# Fitting a nanobody to an HPr family protein

The surface this nanobody covers is a set of strands and adjoining loops, where exposed hydrophobic side chains lie next to a pair of aspartates. It belongs to an HPr family phosphocarrier protein from Bacillaceae. All structures and binding effects here come from computation, not experiment.

Target: MEKEIVNKDKTKVIKALRKKGEKIFQMIRKNIVVQHKRGLQAQVAAEFVRTTSLFTSDISILKEGKIVSGKSIMGVMCLAIRKGEGITLIADGIDEQKAIGILDEFLS

Starting nanobody: QVQLQESGGGLVQAGGSLRLSCAASGTGFIILADGWYRQAPGKEREFVATIRLSGRIKYADSVKGRFTISRDNAKNTVYLQMNSLKPEDTAVYYCAVLTIQVSGDPELHPYWGQGTQVTVSS

Backbone model:
Amino acid sequence: MEKEIVNKDKTKVIKALRKKGEKIFQMIRKNIVVQHKRGLQAQVAAEFVRTTSLFTSDISILKEGKIVSGKSIMGVMCLAIRKGEGITLIADGIDEQKAIGILDEFLS
Amino acid sequence: QVQLQESGGGLVQAGGSLRLSCAASGTGFIILADGWYRQAPGKEREFVATIRLSGRIKYADSVKGRFTISRDNAKNTVYLQMNSLKPEDTAVYYCAVLTIQVSGDPELHPYWGQGTQVTVSS
């Protein structure tokens, strides 16, 4: 009986921690197909980075298994993003919703 | 899939130190954040520390200055160095990891360790 009670309590704790962790790790991501006719090259990448740098949130770009800071011009250029390619934007911070919205519009 | 293996718990006298480890294994993911939680008997679970991929760190007030979270990216392992341990730190410690899947549709996935007991005696 004591072992069964302890096992039930442990299972309940693990489920609660799973839900809490999901809330604690609140950051957002959005999958975007880049529609900007020049993609994210040179001058467009520089303007994108100037835009991302306005937000306090951490901004990351994931493309084909590679992740870079969206606030790094070198990082953004290394992804060689072209029109029609899919990327994932990840924002983590107090202004994350605003950041994703503005950056999605930038890439549209 | 991601599998987590926690280690480093045990029994230690007050004032002592322990180092917890949580190693993530598997393929097809990038770790965006790691964290530690704890639950003492008869109490609700509580946040201890988190570290983000960016390096941004947060601690619970009760552990600031005594605990240090760190990460080895090459080993996909997060650590919790616990110094100046007190009987009040006695709990089961759980690691939590937030990943993004890089194959297929990139989605955010949280994973939890099974827990490791830390007991601090007077």
């Amino acid at each position: 009986m004591e072992k069964e009670i302890v096992n039930k309590d442990k299972t309940k704790v693990i489920k609660a921690l799973r839900k809490k962790g999901e809330k604690i790790f609140q950051m957002i991501r959005k999958n975007i197909v880049v529609q900007h006719k020049r993609g994210l090259q040179a001058q467009v990448a520089a303007e994108f980075v100037r835009t991302t740098s306005l937000f306090t949130s951490d901004i990351s770009i994931l493309k084909e298994g590679k992740i870079v800071s969206g606030k790094s011009i070198m990082g953004v250029m290394c992804l060689a993003i072209r029109k029609g390619e899919g990327i994932t934007l990840i924002a983590d911070g107090i202004d994350e919703q605003k950041a994703i919205g503005i950056l999605d519009e930038f890439l549209s | 899939q991601v599998q987590l293996q926690e280690s480093g718990g045990g029994l230690v006298q007050a004032g002592g130190s322990l180092r917890l480890s949580c190693a993530a294994s598997g393929t097809g993911f990038i770790i965006l954040a790691d964290g530690w939680y704890r639950q003492a008997p008869g109490k609700e679970r509580e946040f201890v520390a988190t570290i983000r991929l960016s390096g941004r760190i947060k601690y619970a007030d009760s552990v600031k200055g005594r605990f240090t979270i760190s990460r080895d990216n090459a080993k996909n392992t997060v650590y919790l160095q616990m110094n100046s341990l007190k009987p009040e730190d006695t709990a089961v410690y759980y690691c939590a990891v937030l990943t993004i899947q890089v194959s297929g549709d990139p989605e955010l996935h949280p994973y939890w360790g099974q827990g490791t007991q830390v007991t601090v005696s007077s």

Numbering runs sequentially along each chain, without an antibody scheme. Every swap changes a binder residue, and each round is compared with the reference, the best design so far. Swaps come in groups, so an outcome belongs to the whole group.

## CDR2 and the target's aspartates

Round 1. Binder Ser54 hydrogen-bonds to target Asp58, and binder Leu108 rests against target Arg29. What follows from Ser54→Asn/Leu108→Glu?

Prediction: The modelled interaction gets much weaker. No reliable pose emerges, so there are no new contacts to explain it, however attractive a glutamate beside an arginine may look.

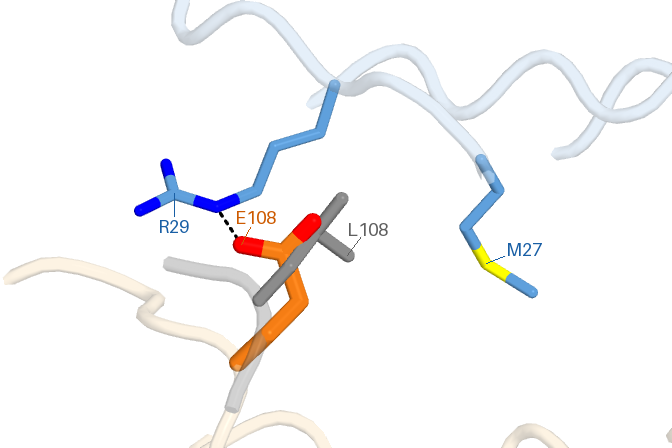
Leu108→Glu near target Met27 and Arg29, with the old side chain gray, the new one orange and target residues blue. The close-ups each come from a single predicted structure, whose polar contacts are dashed; the description keeps to bonds found in a majority of the models.

Round 2. In the binder, Ile30 touches target Ile67, Arg52 lies on target Phe25 and forms a salt bridge with Asp92, and Glu107 grazes target Arg29. How does Ile30→Leu/Arg52→Asn/Glu107→Ser fare?

Prediction: It is predicted to weaken binding sharply. Leu30 and Ser107 behave like their predecessors, while Asn52 hydrogen-bonds to target Asp58 and Asp92. Neutral hydrogen bonds probably cannot replace arginine's charge and packing.

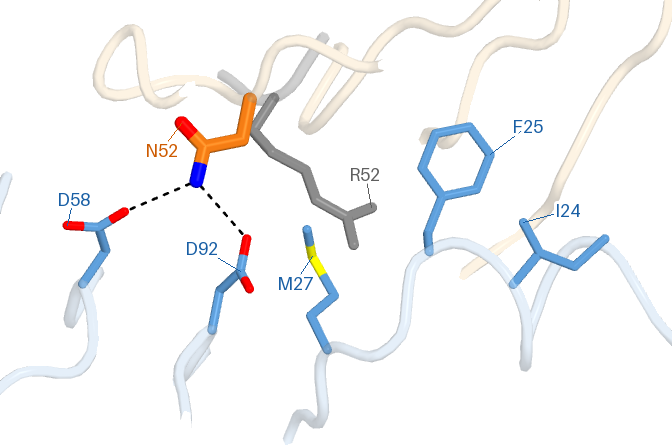
Arg52→Asn among target Phe25, Asp58 and Asp92.

Round 3. Binder Leu32 sits on target Met27 and Ile90, and Ser54 bonds to target Asp58. What do two rings, Leu32→Phe/Ser54→Phe, do?

Prediction: The pair is computed to be highly unfavorable. Phe32 adds contact with target Ile67, but Phe54 leaves Asp58 for target Ile67, Val68 and Ser69, and the binder shifts. Extra hydrophobic contact apparently does not repay the lost polar pairing.

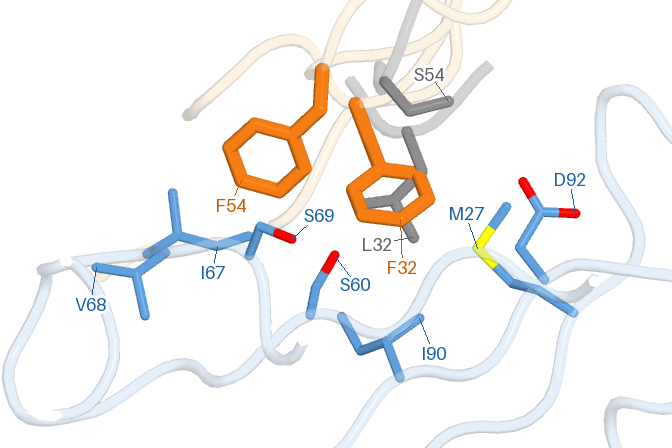
Leu32→Phe/Ser54→Phe with target Met27, Ile67, Val68, Ser69 and Ile90.

## CDR3 and the loop around target Phe25

Round 4. Binder Pro106 touches target Leu62 and makes a backbone hydrogen bond to Arg29, while binder Pro110 has no stable partner. What comes of Pro106→Asn/Pro110→Asp?

Prediction: This is predicted to strengthen binding, and it becomes the reference. In an adjusted pose, Asn106 keeps the old contacts and hydrogen-bonds to target Thr88. Asp110 settles against target Lys23 and Ile24, bonding to the Ile24 backbone. Both likely help by offering polar groups that proline lacks.

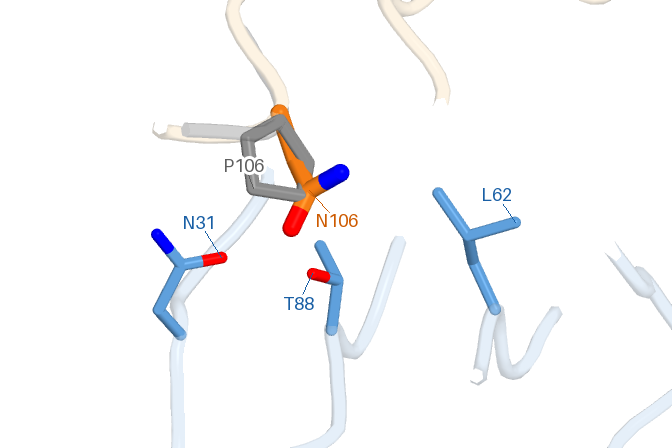
Pro106→Asn near target Asn31, Leu62 and Thr88, with the old binder overlaid on the new pose.

Round 5. Binder Ala33 and Leu98 both meet target Phe25, with Leu98 also on Met27, and binder His109 hydrogen-bonds to target Arg18. What is the effect of Ala33→Trp/Leu98→Val/His109→Trp?

Prediction: The variant is expected to be a weaker binder. Trp33 and Val98 keep the same partners, but Trp109 loses Arg18 and only brushes target Thr11. The pose moves, perhaps to accommodate the added bulk.

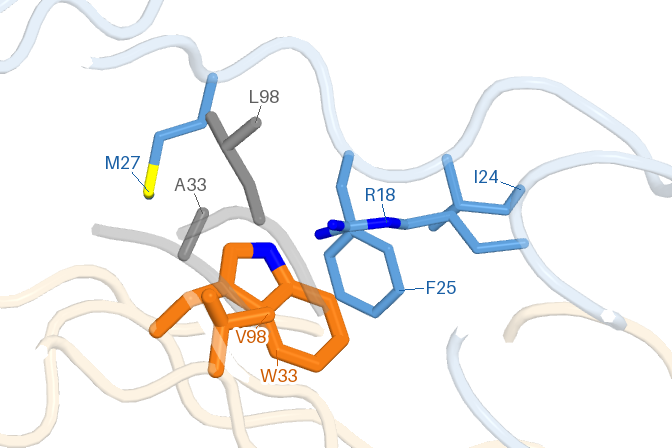
Ala33→Trp/Leu98→Val beside target Phe25 and Met27.

Round 6. Binder Leu32 covers target Met27 and Ile90, Ala96 meets target Ile24 and Phe25, and Asp110 holds the target's Ile24 backbone. Where does Leu32→Ile/Ala96→Glu/Asp110→Val lead?

Prediction: It is predicted to impair binding severely. The pose shifts, Ile32 loses Ile90, Glu96 retains only Phe25, and Val110 leaves the loop. A charge against a hydrophobic ring and a missing hydrogen bond are both plausible costs.

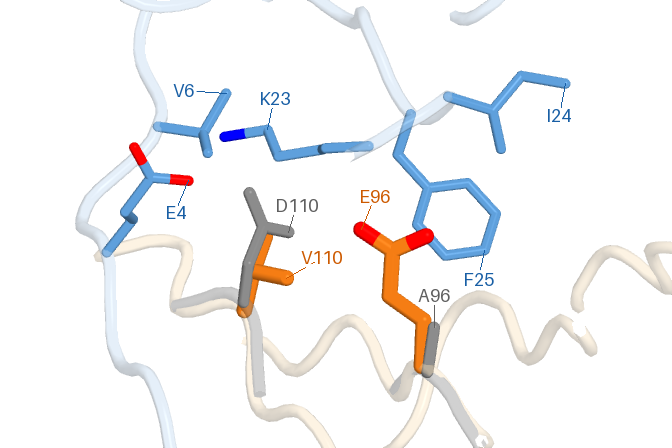
Asp110→Val/Ala96→Glu near target Lys23, Ile24 and Phe25, with the old binder overlaid on the new pose.

Round 7. Binder Gly35 and Glu107 only skim target Phe25 and Arg29, respectively, while Asp110 bonds to the target's Ile24 backbone. What happens with Gly35→Tyr/Glu107→Gln/Asp110→Asn?

Prediction: The modelled interaction gets weaker, although Asn110 preserves the aspartate's contacts and Gln107 hydrogen-bonds to Arg29. Tyr35 makes little contact, and binder Ala33 and Ala96 slip off Phe25 and Ile24, respectively. The tyrosine may displace them, or the lost negative charges may matter.

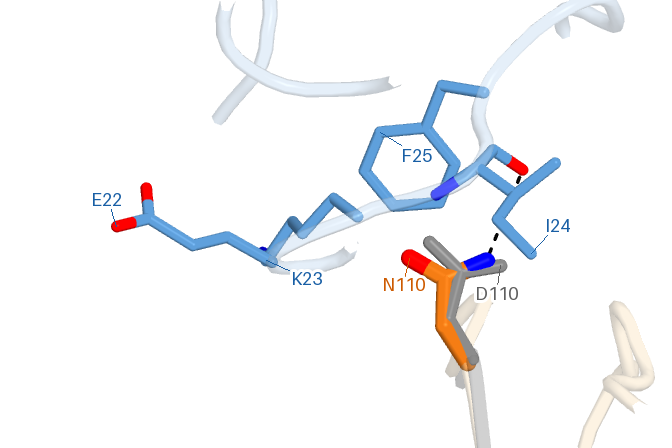
Asp110→Asn beside target Lys23 and Ile24, with the old binder overlaid on the new pose.

Round 8. Binder Arg52 pairs with target Asp92, Asp110 with the target's Ile24 backbone, and Tyr111 lies on target Ala16 and Arg18. How does Arg52→Thr/Asp110→Pro/Tyr111→Glu compare?

Prediction: These swaps are computed to be strongly unfavorable. In a shifted pose, Thr52 touches target Met27, Pro110 meets target Arg18 and Gly21, and Glu111 finds no lasting partner. Giving up the salt bridge, backbone bond and ring contact together probably explains the drop.

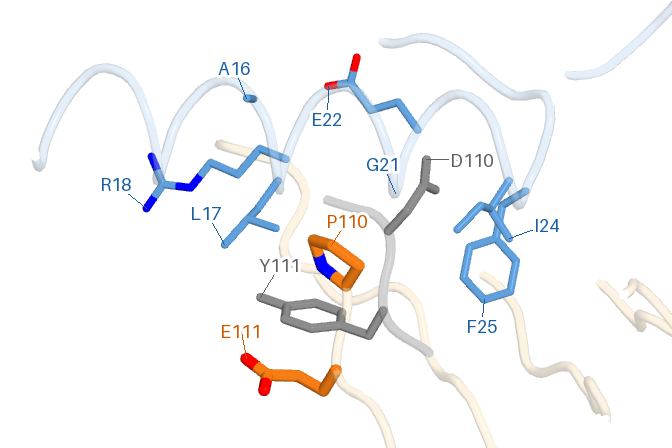
Asp110→Pro/Tyr111→Glu near target Ala16, Arg18, Gly21 and Ile24.

## Charges facing target Asp58 and Asp92

Round 9. Binder Asp34 grazes target Phe25, Leu53 touches target Ile67, and Arg56 forms salt bridges with target Asp58 and Asp92. What does Asp34→Thr/Leu53→Phe/Arg56→His bring?

Prediction: It is predicted to weaken binding. Thr34 and Phe53 keep the same neighbors, but His56 merely rests against Asp58. Shorter and mostly neutral, histidine seems unable to span the aspartates.

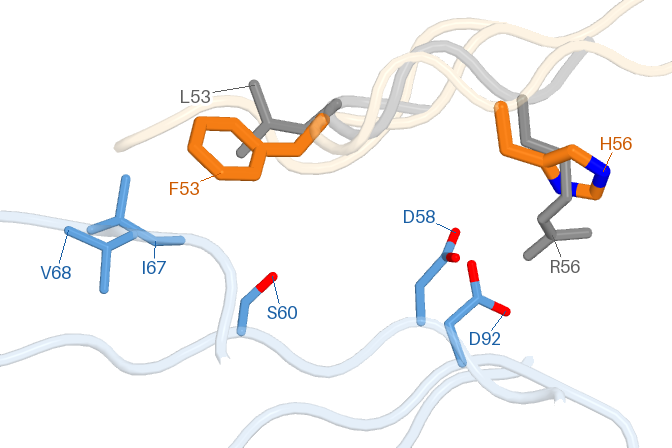
Arg56→His/Leu53→Phe with target Asp58, Ile67 and Asp92.

Round 10. Binder Arg52 pairs with target Asp92, Leu98 covers target Phe25 and Met27, and Asp105 makes backbone hydrogen bonds with target Arg29 and Asn31. What about Arg52→Asp/Leu98→Val/Asp105→Asn?

Prediction: A far weaker binder is expected. Val98 keeps its partners, Asn105 retains only Asn31, and the pose moves. Asp52 loses the salt bridge and sits near target Asp58, so repulsion is a likely contributor.

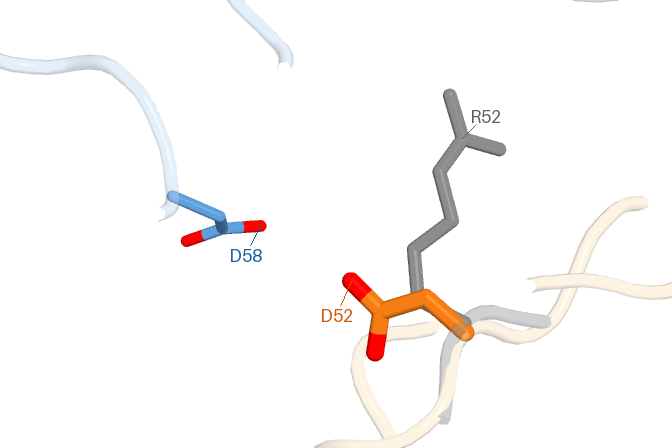
Arg52→Asp near target Asp58, with the old binder overlaid on the new pose.

## The hydrophobic patch around target Met27

Round 11. Binder Thr99 has no consistent target contact, and Leu108 lies along target Met27, Ile28 and Arg29. What results from Thr99→Ile/Leu108→Met?

Prediction: The pair is predicted to improve binding and is carried forward as the reference. Ile99 still has no regular partner, Met108 touches the same residues, and a shift in pose costs some contacts with target Ala16 and Arg18. Flexible methionine may fit more closely, but the contacts do not explain the gain.

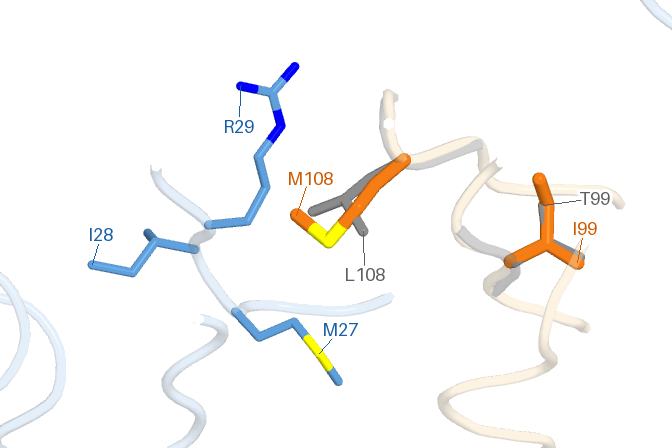
Leu108→Met/Thr99→Ile with target Met27, Ile28 and Arg29, the old binder overlaid on the new pose.

Round 12. Binder Leu32 sits on target Met27 and Ile90, Glu107 skims target Arg29, and Tyr111 now touches target Ile14. How does Leu32→Tyr/Glu107→Leu/Tyr111→Phe perform?

Prediction: The set is computed to be unfavorable. Tyr32 adds target Ile67 and a hydrogen bond to Asp92, Phe111 lies on target Ala16 and Arg18, and Leu107 has no steady partner. However, binder Asp105 and Asn106 lose backbone bonds to target Asn31 and Arg29 as the pose shifts, which may outweigh the additions.

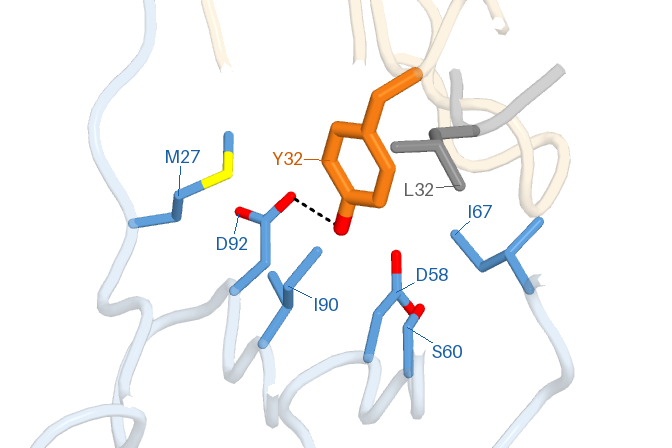
Leu32→Tyr among target Met27, Ile67, Ile90 and Asp92.

Round 13. Binder Ala33 meets target Phe25, Arg56 bridges target Asp58 and Asp92, and Tyr111 touches target Ile14. What follows Ala33→Ile/Arg56→Asn/Tyr111→Val?

Prediction: The modelled interaction gets far weaker. Ile33 also reaches target Met27, but Asn56 keeps only a hydrogen bond to Asp58, Val111 loses contact, and binder Asp110 releases the target's Ile24 backbone. The missing salt bridges are a probable cost.

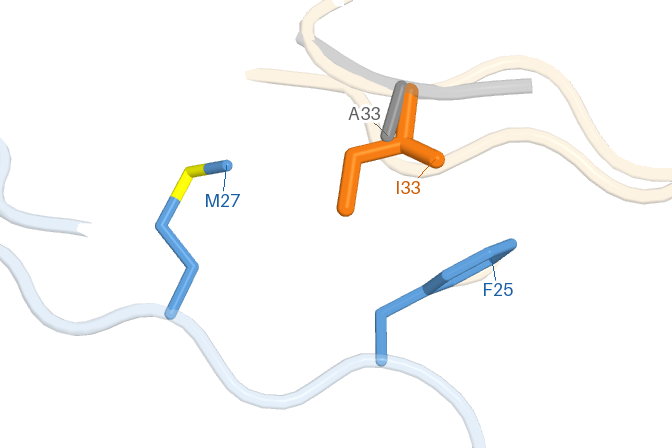
Ala33→Ile against target Phe25 and Met27.

Round 14. Binder Ile30 rests on target Ile67, and Ala96 on target Ile24 and Phe25. What does Ile30→His/Ala96→Met change?

Prediction: It is predicted to impair binding. His30 keeps Ile67 and bonds to the backbone of target Gly65, but both Met96 and binder Asp110 lose Ile24. As with glutamate earlier, a long side chain at 96 may crowd this loop.

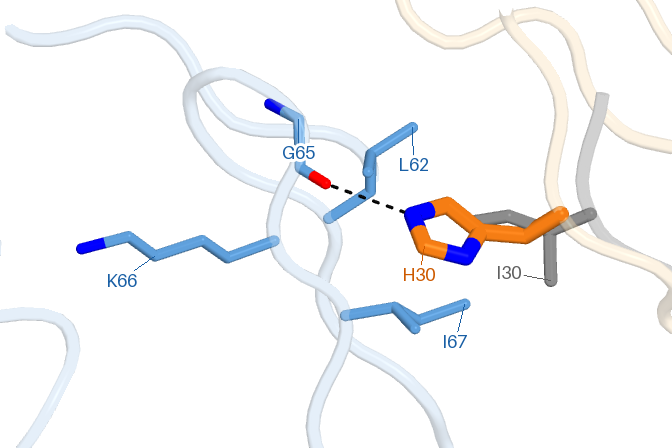
Ile30→His near target Gly65 and Ile67.

Round 15. Binder Leu98 covers target Phe25 and Met27, Val102 touches target Gly65, and His109 now lacks a stable partner. What comes of Leu98→Arg/Val102→Thr/His109→Ser?

Prediction: The modelled interaction gets stronger, making this the reference. Arg98 keeps both contacts and hydrogen-bonds to the Phe25 backbone, Thr102 stays on Gly65, and Ser109 bonds to target Arg18. In the shifted pose, binder Leu4 also pairs backbones with target Ile14. Arginine plausibly suits this spot because its hydrocarbon stem packs while its tip donates a hydrogen bond.

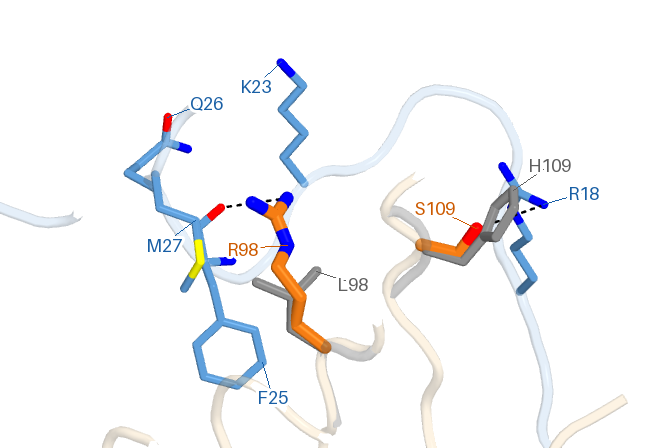
Leu98→Arg/His109→Ser with target Arg18, Phe25 and Met27, the old binder overlaid on the new pose.

## The edges of the interface

Round 16. Binder Asp34 skims target Phe25, and Ser54 hydrogen-bonds to target Asp58. How does Asp34→Ile/Ser54→Asn fare?

Prediction: It is predicted to weaken binding greatly. Ile34 still makes scant contact and Asn54 keeps the hydrogen bond, though binder Leu4 loses target Ile14 and Ala16. The local contacts do not explain so large a drop, but Asn54 also appeared in round 1, hinting that serine's small size matters.

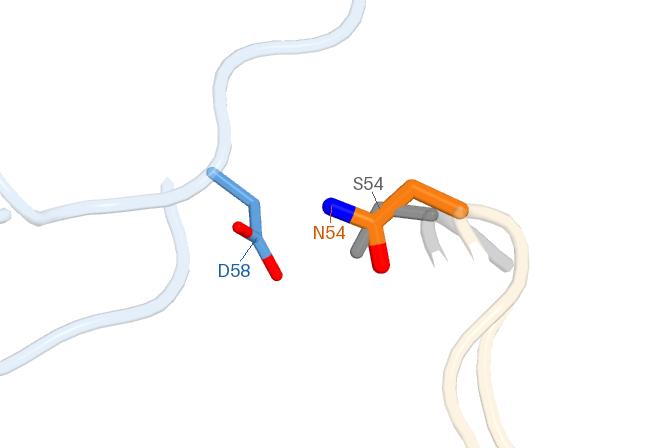
Ser54→Asn beside target Asp58, with the old binder overlaid on the new pose.

Round 17. Binder Asp110 bonds to the backbone of target Ile24 and Phe25, and Tyr111 lies on target Ala16 and Arg18. What happens with Asp110→Leu/Tyr111→Leu?

Prediction: A weaker binder is expected. Leu110 touches Ile24 and Phe25, but its side chain cannot hydrogen-bond. Leu111 loses contact, and the shifted pose breaks binder Leu4's backbone pairing. Hydrophobic contact alone seems insufficient here.

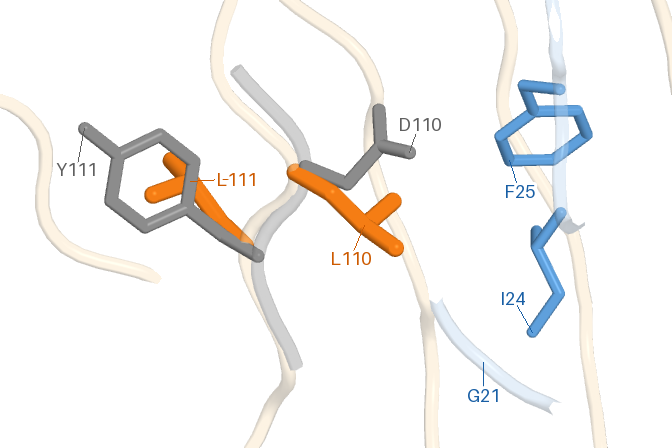
Asp110→Leu/Tyr111→Leu near target Gly21, Ile24 and Phe25, with the old binder overlaid on the new pose.

Round 18. Binder Asp34 grazes target Phe25, while Tyr111 covers target Ala16 and Arg18. What does Asp34→Tyr/Tyr111→Lys do?

Prediction: The pair is computed to be unfavorable. Tyr34 gains nothing, Lys111 only brushes target Ile24, and binder Leu4 and Ser109 lose their hydrogen bonds as the pose moves. The tyrosine at 111 probably helped steady this edge.

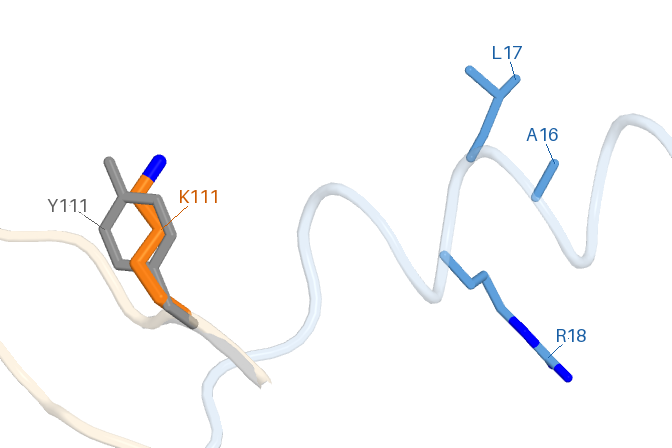
Tyr111→Lys near target Ala16, Leu17 and Arg18.

## What this target wants from a binder

The best design is the round 15 reference, expected to be a much stronger binder than the start, with a confidently modelled interface. It carries Leu98→Arg/Thr99→Ile/Val102→Thr/Pro106→Asn/Leu108→Met/His109→Ser/Pro110→Asp.

Final nanobody: QVQLQESGGGLVQAGGSLRLSCAASGTGFIILADGWYRQAPGKEREFVATIRLSGRIKYADSVKGRFTISRDNAKNTVYLQMNSLKPEDTAVYYCAVRIIQTSGDNEMSDYWGQGTQVTVSS

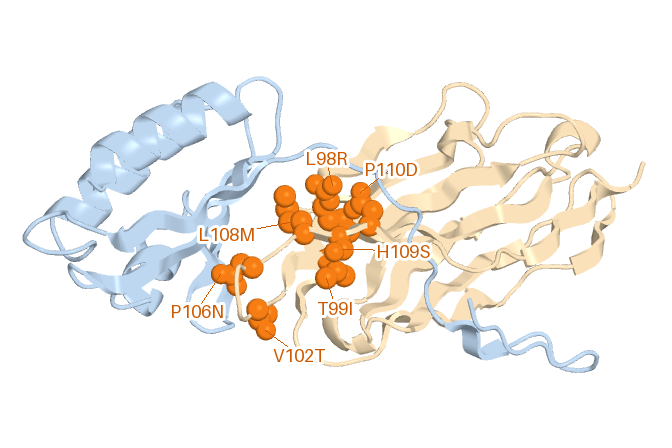
The final complex, with the target pale blue, the binder pale orange and side chains that differ from the start as orange spheres.

Although no swap was tested alone, the predictions favor arginines at binder positions 52 and 56 facing the target's aspartates, with a small serine at 54. Over target Ile24, Phe25, Met27, Ile67 and Ile90, they favor aliphatic binder residues: Ile30, Leu32, Ile100 and Met108, with little alanines at 33 and 96.

Around that patch, they favor hydrogen bonds from binder Arg98 and Asp110 to the backbone of the target's Phe25 loop, from Asn106 to target Thr88, and from Ser109 to target Arg18. Binder Tyr111 covers the edge near target Ala16.

The predictions argue against removing the CDR2 arginines, placing an acid beside target Asp58, enlarging binder positions 33, 54 or 96, and trading the polar side chain at 110 for a hydrophobic one.